# Designing a minibinder for a Rap1a immunity protein domain

The target is the Rap1a immunity protein domain-containing protein of Bradyrhizobium sediminis.

Target sequence: MAKPLRLVLAAMISITFSGSVVRAEKVSEVLARTPKKTADFVAYCTDHFGDCRTIIISVDIEHLAESKPHVCTIRSKNNDVATKSIVGWLAQHKEIHGKPTRAGIGAAIKALWPC

Starting binder: MLEKLIRAVKNVGRKISKDEVPVMASMAQEILEDLQERHENGEADFSKEIKKAEKLISVLKKIYAKKESAGLPPPSSDISDADYEEIKALIKQL

Backbone model:
């Protein structure tokens, strides 16, 4: 009856998150696929909306983690709506397309929900 | 990394997005697994960090449960006053 503790821990982690809510991949793996430039991110969102939303949320979490008196964060009732608004803003602001993706998302958040 | 997530949870307040909580929880779980591996490999004693990550994950699961009970489609970002006071008490334990 003795199972290796490492195998039990790995099975528990899988069971805990796969039992009711299945995540096919880790957030770190989604973030590693982030297109480098904002223009490429806008195009990426067309076919990878779930990844796109996760990437945008990760930028918002960084803003929430800042020790500043005026945190610029997403203020929408629905993150799908917020994601579409951010991508739409980025698509229409070609001056930001050459910037790194996370900086572009940050600019969109600030523009759509000013501090 | 772990302290950044804790700060984000403390700063979000009542208006946390229902979709942000699972992302935060997944990030916290990845941090916990990294800490456990490094601890088991003898890099350092990460017992305090491991306990803090476990507590953060527990708090995030409770926040998610409160958001589920408060929201109907479209999901509400608002938690009731009573539920928010309960969550504030849990966050202070972080």
């Amino acid at each position: 009856m003795a199972k290796p503790l490492r195998l039990v821990l790995a099975a528990m982690i899988s069971i805990t998150f796969s039992g009711s809510v299945v995540r096919a991949e880790k957030v770190s793996e989604v973030l590693a696929r982030t297109p480098k430039k904002t223009a490429d991110f806008v195009a990426y969102c067309t076919d990878h909306f779930g990844d796109c939303r996760t990437i945008i949320i990760s930028v918002d979490i960084e803003h929430l983690a800042e020790s500043k008196p005026h945190v610029c964060t997403i203020r929408s009732k629905n993150n799908d709506v917020a994601t579409k608004s951010i991508v739409g803003w980025l698509a229409q602001h070609k001056e930001i397309h050459g910037k790194p993706t996370r900086a572009g998302i940050g600019a969109a958040i600030k523009a759509l929900w000013p501090c | 990394m772990l302290e950044k997530l804790i700060r984000a949870v403390k700063n979000v307040g009542r208006k946390i997005s229902k979709d942000e909580v699972p992302v935060m929880a997944s990030m916290a779980q990845e941090i916990l697994e990294d800490l456990q591996e490094r601890h088991e490999n003898g890099e350092a004693d990460f017992s305090k960090e491991i306990k803090k990550a476990e507590k953060l994950i527990s708090v995030l699961k409770k926040i998610y449960a409160k958001k589920e009970s408060a929201g109907l489609p479209p999901p509400s970002s608002d938690i009731s006053d009573a539920d928010y006071e309960e969550i504030k008490a849990l966050i202070k334990q972080l």

All structures and effects on binding described here are computed predictions, not laboratory measurements.

## The binder's first two helices and their connecting loop

What does V12M/S17T/D19I do to the starting binder? Val12 rests on target Leu64, Ser17 hydrogen-bonds to target Asn79, and Asp19 lies against that asparagine, near the like charge of target Asp80.

The mutant ranks about the same, so the starting design remains the current lead. In a shifted pose, Met12 still meets target Leu64, Thr17 loses the hydrogen bond, and Ile19 touches target Ile57 and Asn79. Gains and losses may cancel.

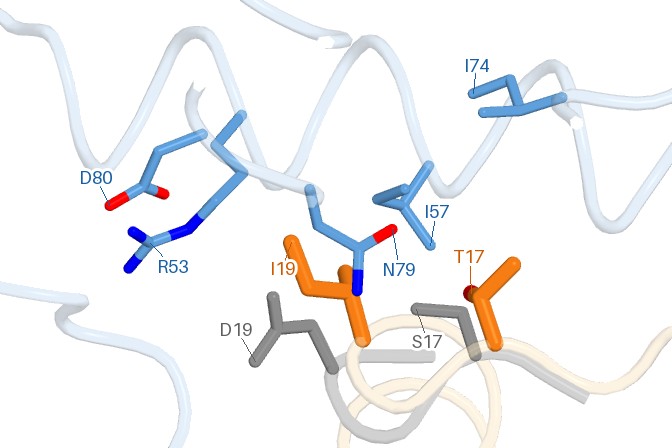
D19I/S17T, with old side chains in gray, new ones in orange, and target Arg53, Ile57, Ile74, Asn79 and Asp80 in blue. In every panel, a dashed line is a polar contact in that particular model; the discussion ignores those that don't recur across predictions.

How does A8N/M24F/E30D fare? Binder Ala8 sits against target Leu64 and Ala65, and Met24 against target Ile61, while Glu30 touches target Lys26 and hydrogen-bonds to target Val27 and Ser28.

It ranks far worse and cannot be placed reliably on the target. Larger side chains at 8 and 24 may crowd the interface, but no single mutation can be blamed.

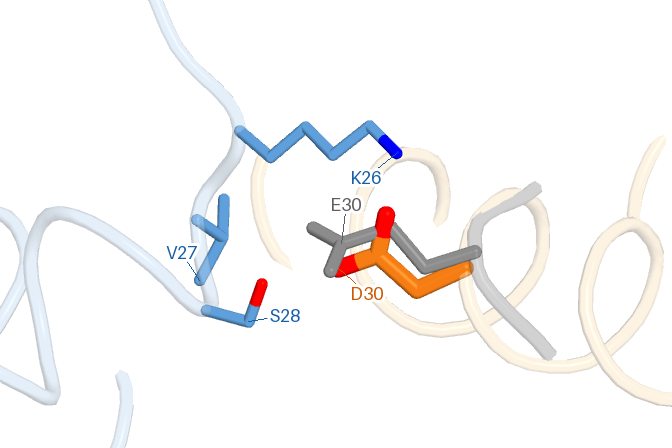
E30D, overlaid on the earlier pose, near target Lys26, Val27 and Ser28.

What about E20Y alone? Binder Glu20 touches target Ile57, with its negative charge close to target Asp60.

This mutation is expected to enhance affinity, and the mutant becomes the current lead. Tyr20 hydrogen-bonds to target Asp60 and lies against target Ile57, Ile61, Leu64 and Asn79, while binder Lys4 gains a salt bridge to target Glu62. Tyrosine probably suits this mixed surface because its ring covers hydrophobic side chains and its hydroxyl replaces repulsion with a hydrogen bond.

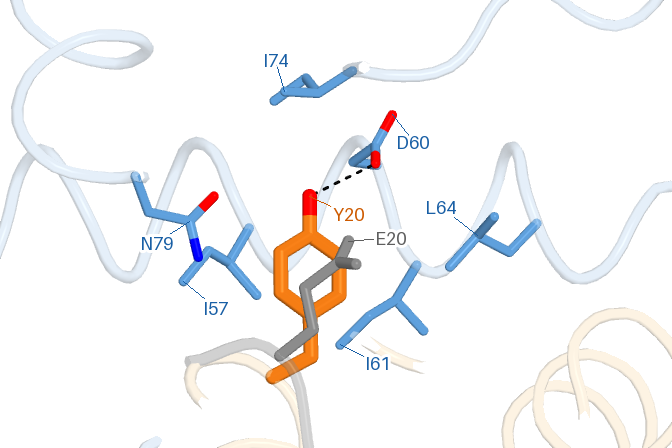
E20Y among target Ile57, Asp60, Ile61, Leu64 and Asn79.

What follows from A8P/D19E/E33D? Binder Ala8 contacts target Leu64 and Ala65, Asp19 hydrogen-bonds to target Asn79, and Glu33 touches target Ile13.

The mutant ranks far worse than the current lead, with no dependable binding arrangement. Proline lacks the backbone hydrogen that a helix needs and may distort the first helix, though its effect is not isolated.

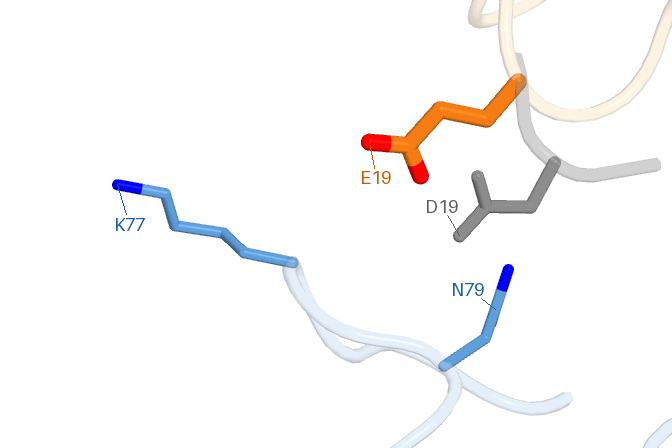
D19E, overlaid on the earlier pose, beside target Lys77 and Asn79.

Where does A8L/Y20Q rank? Binder Ala8 faces target Leu64 and Ala65, and Tyr20 covers the patch around target Asp60.

It ranks far worse. Gln20 keeps a hydrogen bond to target Asp60 but none of the ring's packing. Leu8 additionally reaches target Ile61, yet binder Asn11 loses its bond to the backbone of target Leu64. Both the missing ring and the added bulk could contribute.

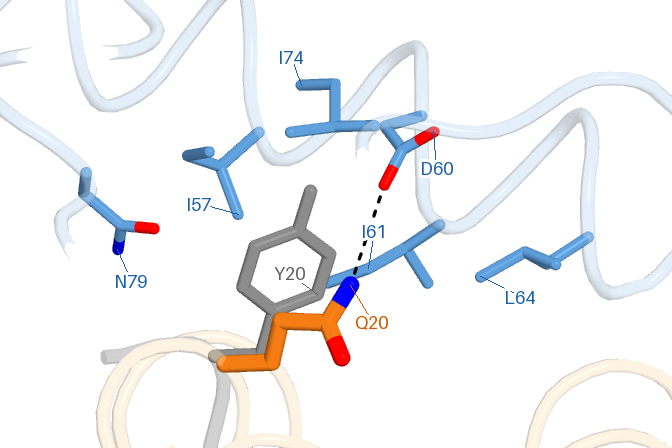
Y20Q with target Ile57, Asp60, Ile61 and Leu64.

What happens with V23E/Q29H/Y64F? Binder Val23, Gln29 and Tyr64 touch target Ile57, Ile13 and Phe17, respectively.

A large reduction in affinity is expected. The binder shifts, His29 and Phe64 find no lasting partners, and Glu23 stays against target Ile57. Holding a charge against that hydrophobic side chain is plausibly part of the cost.

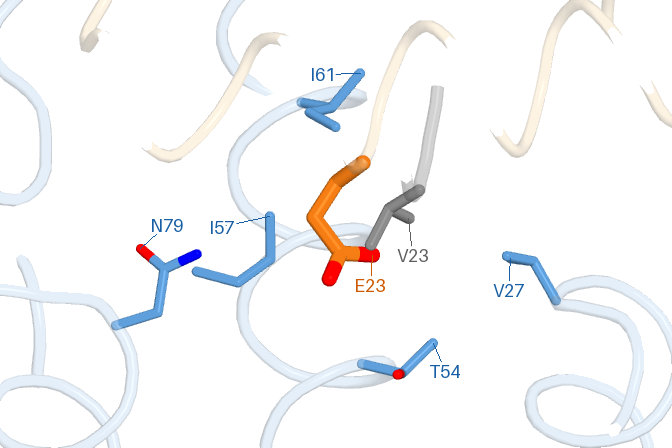
V23E near target Val27, Thr54, Ile57 and Ile61.

## The binder's loops and the flanks of the interface

What is the effect of S17T/Y64D/P75N? Binder Ser17 hydrogen-bonds to target Asn79, Tyr64 touches target Phe17, and Pro75 has no consistent contact.

This mutant ranks better, and all three mutations carry forward. Thr17 and Asp64 make no stable contacts, and Asn75 only grazes target residues Lys77 to Asp80. However, the pose shifts, and binder Lys15 gains a salt bridge to target Asp60 and a hydrogen bond to target Thr73. The benefit may be indirect and cannot be assigned to one mutation.

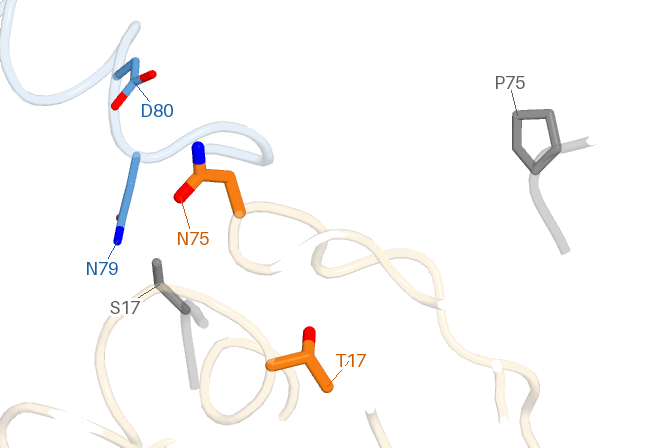
P75N/S17T near target Asn79 and Asp80, with the old binder overlaid on the new pose.

How does K4M/M27H compare? Binder Lys4 skims target Ala65, while Met27 lies across target Val27, Ser58 and Ile61.

It ranks far worse. In an altered pose, Met4 settles on target Ala65, and His27 hydrogen-bonds to target Ser58 but gives up methionine's packing. A polar bond may be poor compensation for that hydrophobic cover, although the two mutations are not separated.

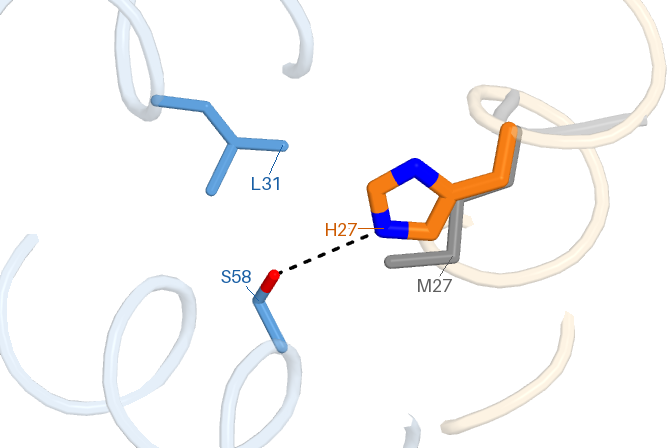
M27H near target Leu31 and Ser58, with the old binder overlaid on the new pose.

What does K15N do by itself? Binder Lys15 pairs with target Asp60 and hydrogen-bonds to target Thr73 and the backbone of target Ile74.

The mutation is expected to reduce affinity. Asn15 retains only the backbone bond, suggesting that lysine's length and positive charge both serve this site.

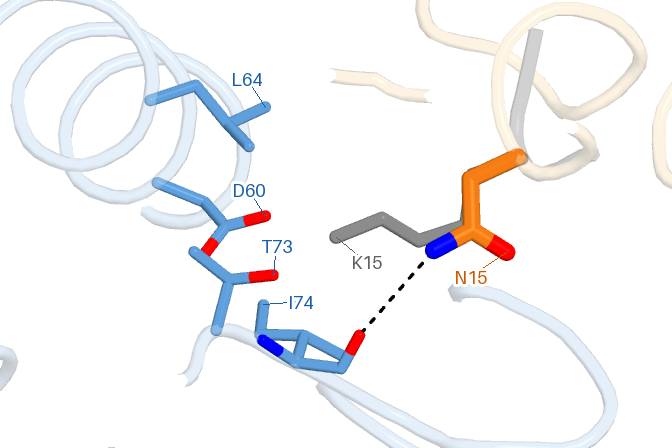
K15N with target Asp60, Leu64, Thr73 and Ile74.

And the combination K15N/D19N/D64Y? Binder Lys15 starts with those same contacts, and Asp64 has no regular partner. Asp19 forms a salt bridge with target Arg53 and a hydrogen bond with target Asn79, but lies near target Asp80.

The mutant ranks worse. Tyr64 regains target Phe17, but Asn19 makes only glancing contact and Asn15 again lacks the salt bridge, a likely contributor given the result for K15N alone.

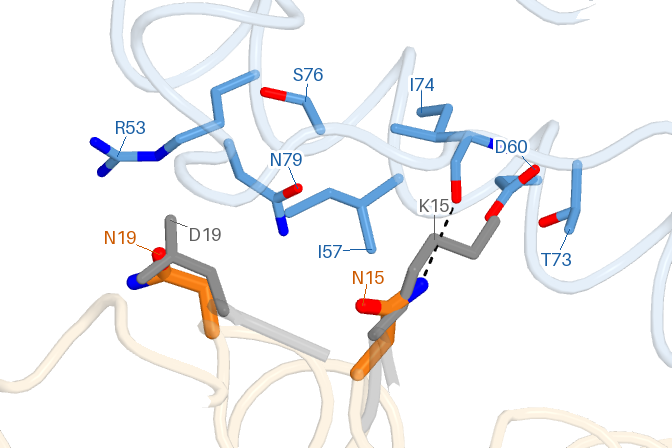
K15N/D19N among target Arg53, Asp60, Thr73, Ile74 and Asn79.

What comes of R7V/K15S? Binder Arg7 hydrogen-bonds to the backbone of target Ala65 and touches target Ser67, while Lys15 engages target Asp60, Thr73 and Ile74.

Predicted affinity falls. Val7 merely rests on target Ala65, and Ser15 holds no lasting contact. Both side chains seem too short to replace the old ones, and valine's cannot hydrogen-bond.

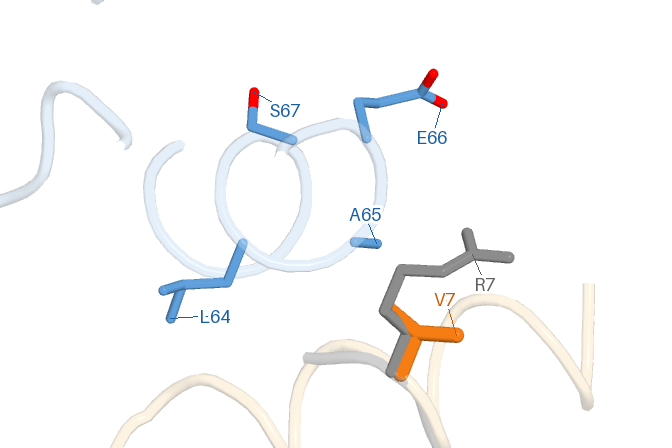
R7V beside target Leu64, Ala65, Glu66 and Ser67.

How does the binder respond to S26E? Its Ser26 touches target Val27 and hydrogen-bonds to that residue's backbone.

The mutant ranks worse. Glu26 keeps the contact without the bond, and binder Val23 loses touch with target Val27. A small hydroxyl probably fits here more easily than a long acidic side chain.

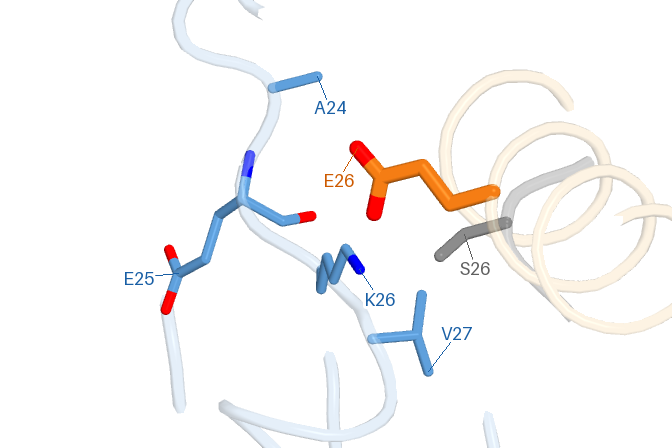
S26E beside target Ala24, Glu25, Lys26 and Val27.

What does V12I change? Binder Val12 leans on target Leu64.

Expected affinity is essentially unchanged, and the current lead stays. Ile12 meets the same leucine, so the extra carbon appears to be tolerated without adding much.

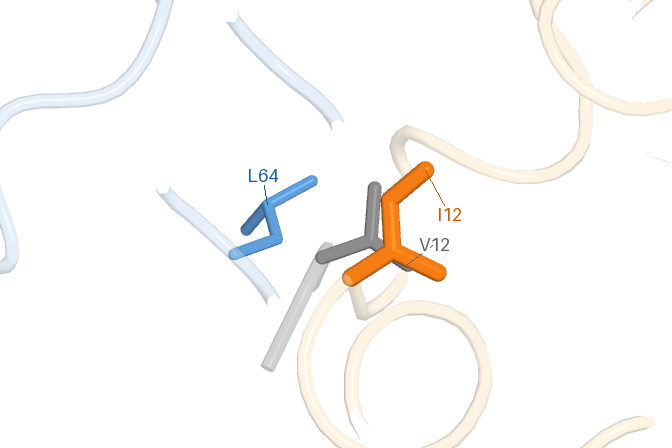
V12I next to target Leu64.

Where does K4I/S77D land? Binder Lys4 and Ser77 lightly brush target Ala65 and Lys77, respectively.

It ranks worse. Ile4 sits more fully on target Ala65, while Asp77 forms no salt bridge with target Lys77 despite the opposite charge. These contacts do not explain the decline.

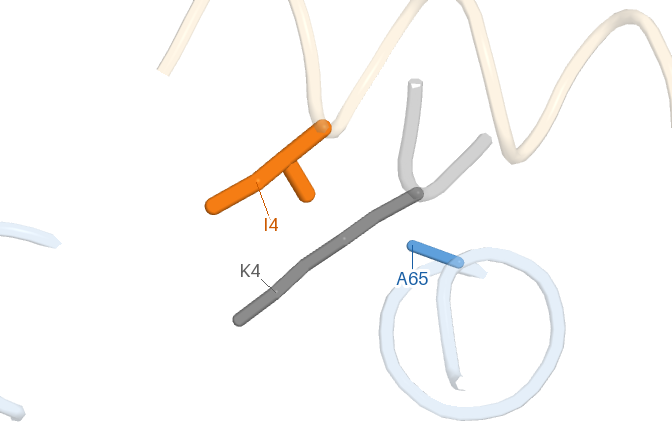
K4I next to target Ala65.

What results from D19N/K67L? Binder Asp19 bonds with target Arg53 and Asn79 near the negative charge of target Asp80, and Lys67, in the binder's third helix, has no persistent contact.

The pair is expected to enhance affinity and joins the current lead. Asn19 rests against target Arg53 and Asn79, while Leu67 stays out of the interface. As the pose adjusts, binder Lys4 pairs with target Glu66 and Thr17 hydrogen-bonds to target Asn79, though binder Lys15 and Ser26 each lose a hydrogen bond. Relief of repulsion may help, but D19N also appeared in a mutant that ranked worse and is never tested alone.

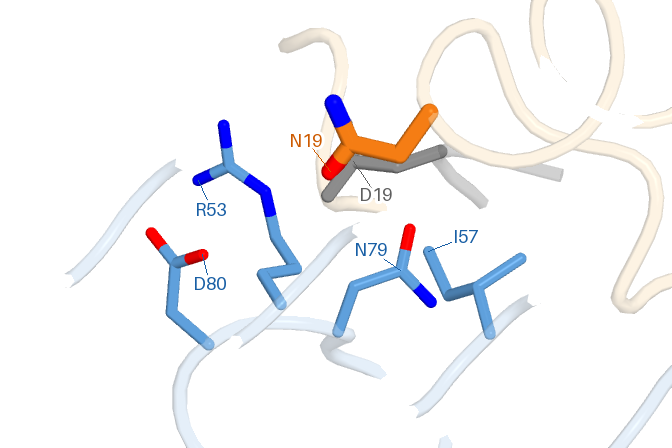
D19N among target Arg53, Ile57, Asn79 and Asp80.

## Along the target helix from Ile57 to Glu66

How does K4M/N11L/M24V rank? Binder Lys4 has its salt bridge to target Glu66, Asn11 bonds to the backbone of target Leu64, and Met24 touches target Ile61.

It ranks worse. Met4 lies on target Ala65 and Glu66, Leu11 hardly reaches target Leu64, and Val24 still meets target Ile61. The lost polar bonds or the smaller side chain at 24 could be responsible.

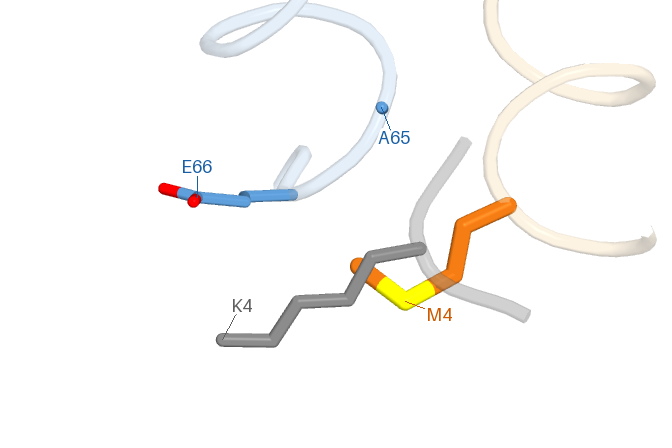
K4M beside target Ala65 and Glu66.

What happens when Y20K brings a positive charge toward target Asp60? Binder Tyr20 hydrogen-bonds to that aspartate and contacts target Ile57, Ile61 and Asn79.

The mutation is expected to reduce affinity sharply. Lys20 forms a salt bridge with target Asp60, but the ring's packing disappears and binder Lys15 loses its own bridge. The lysines may compete for one partner.

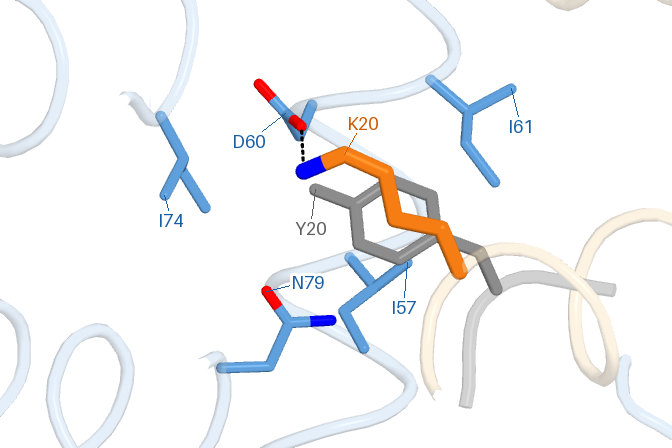
Y20K with target Ile57, Asp60, Ile61 and Asn79.

What about Y20R, which puts arginine where binder Tyr20 meets the same patch?

This mutant also ranks far worse. Arg20 pairs with target Asp60 and touches target Ile57, but misses target Ile61 and Asn79. Charge pairing apparently cannot replace the ring's broad fit.

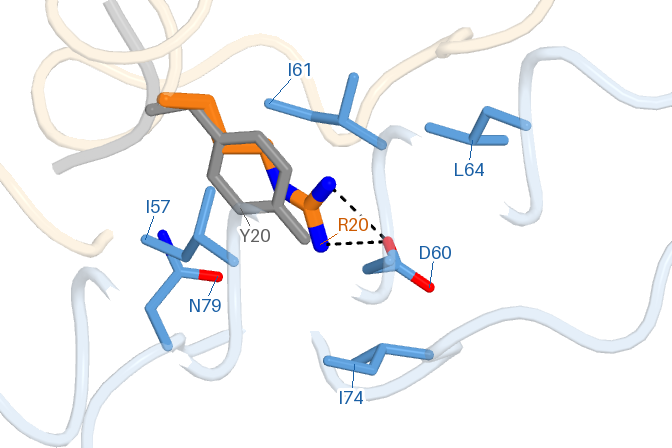
Y20R with target Ile57, Asp60, Ile61, Leu64 and Asn79.

What does Y20I/M24E/E30L do? Binder Tyr20 occupies the patch around target Asp60, Met24 contacts target Ile61, and Glu30 just grazes target Ser28.

It ranks far worse, and its placement is too uncertain to read contacts from. Losing the tyrosine and putting a charge beside target Ile61 are both plausible causes.

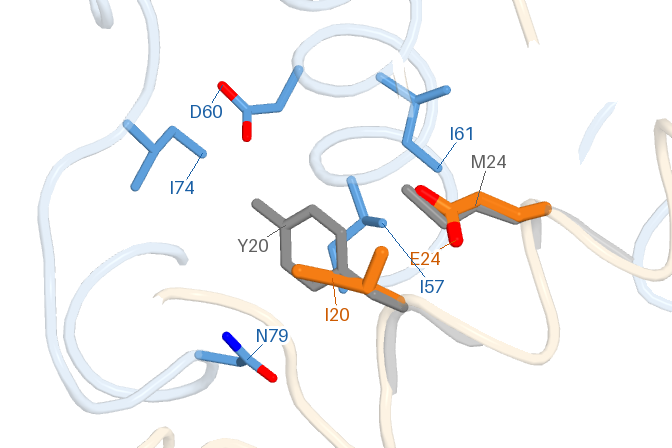
Y20I/M24E, overlaid on the earlier pose, near target Ile57, Asp60 and Ile61.

## The whole interface

The best design carries S17T/D19N/E20Y/Y64D/K67L/P75N. It ranks far better than the start, and its interface is predicted with confidence.

Final binder: MLEKLIRAVKNVGRKITKNYVPVMASMAQEILEDLQERHENGEADFSKEIKKAEKLISVLKKIDAKLESAGLPPNSSDISDADYEEIKALIKQL

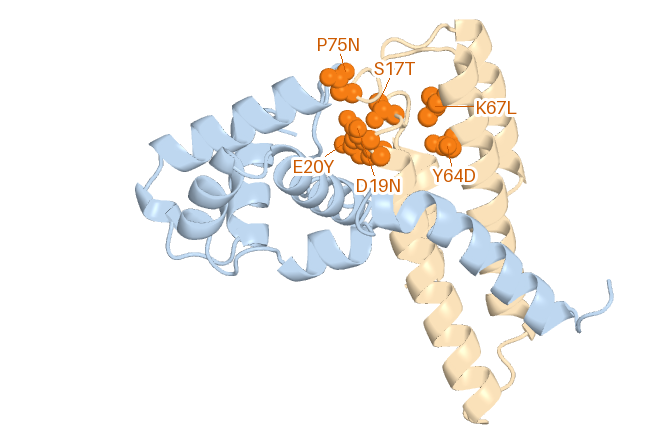
The final complex, with the target in pale blue, the binder in pale orange, and side chains that differ from the start as orange spheres.

The predictions favor a binder that covers the target's hydrophobic Ile57, Ile61 and Leu64 while satisfying its Asp60. The clearest preferences are tyrosine at binder position 20, combining a broad ring with a hydrogen bond, and a long, positive lysine at 15. Around them, the favored binder has a small Ala8, valine or isoleucine at 12, and hydrophobic Val23, Met24 and Met27, though the evidence at 8, 23, 24 and 27 comes only from combined mutations.

At the edges, the predictions favor a small serine at 26 against target Val27. Less directly, they support Lys4 paired with target Glu66, Arg7 and Asn11 bonded to the target backbone, and neutral, polar Thr17, Asn19, Asn75 and Ser77 along target residues Lys77 to Asp80.

They argue against trading the binder's Tyr20 ring for a salt bridge, shortening Lys15, or placing glutamate at 26. More tentatively, they disfavor proline or bulk at 8, and charged or polar side chains at 23, 24 and 27.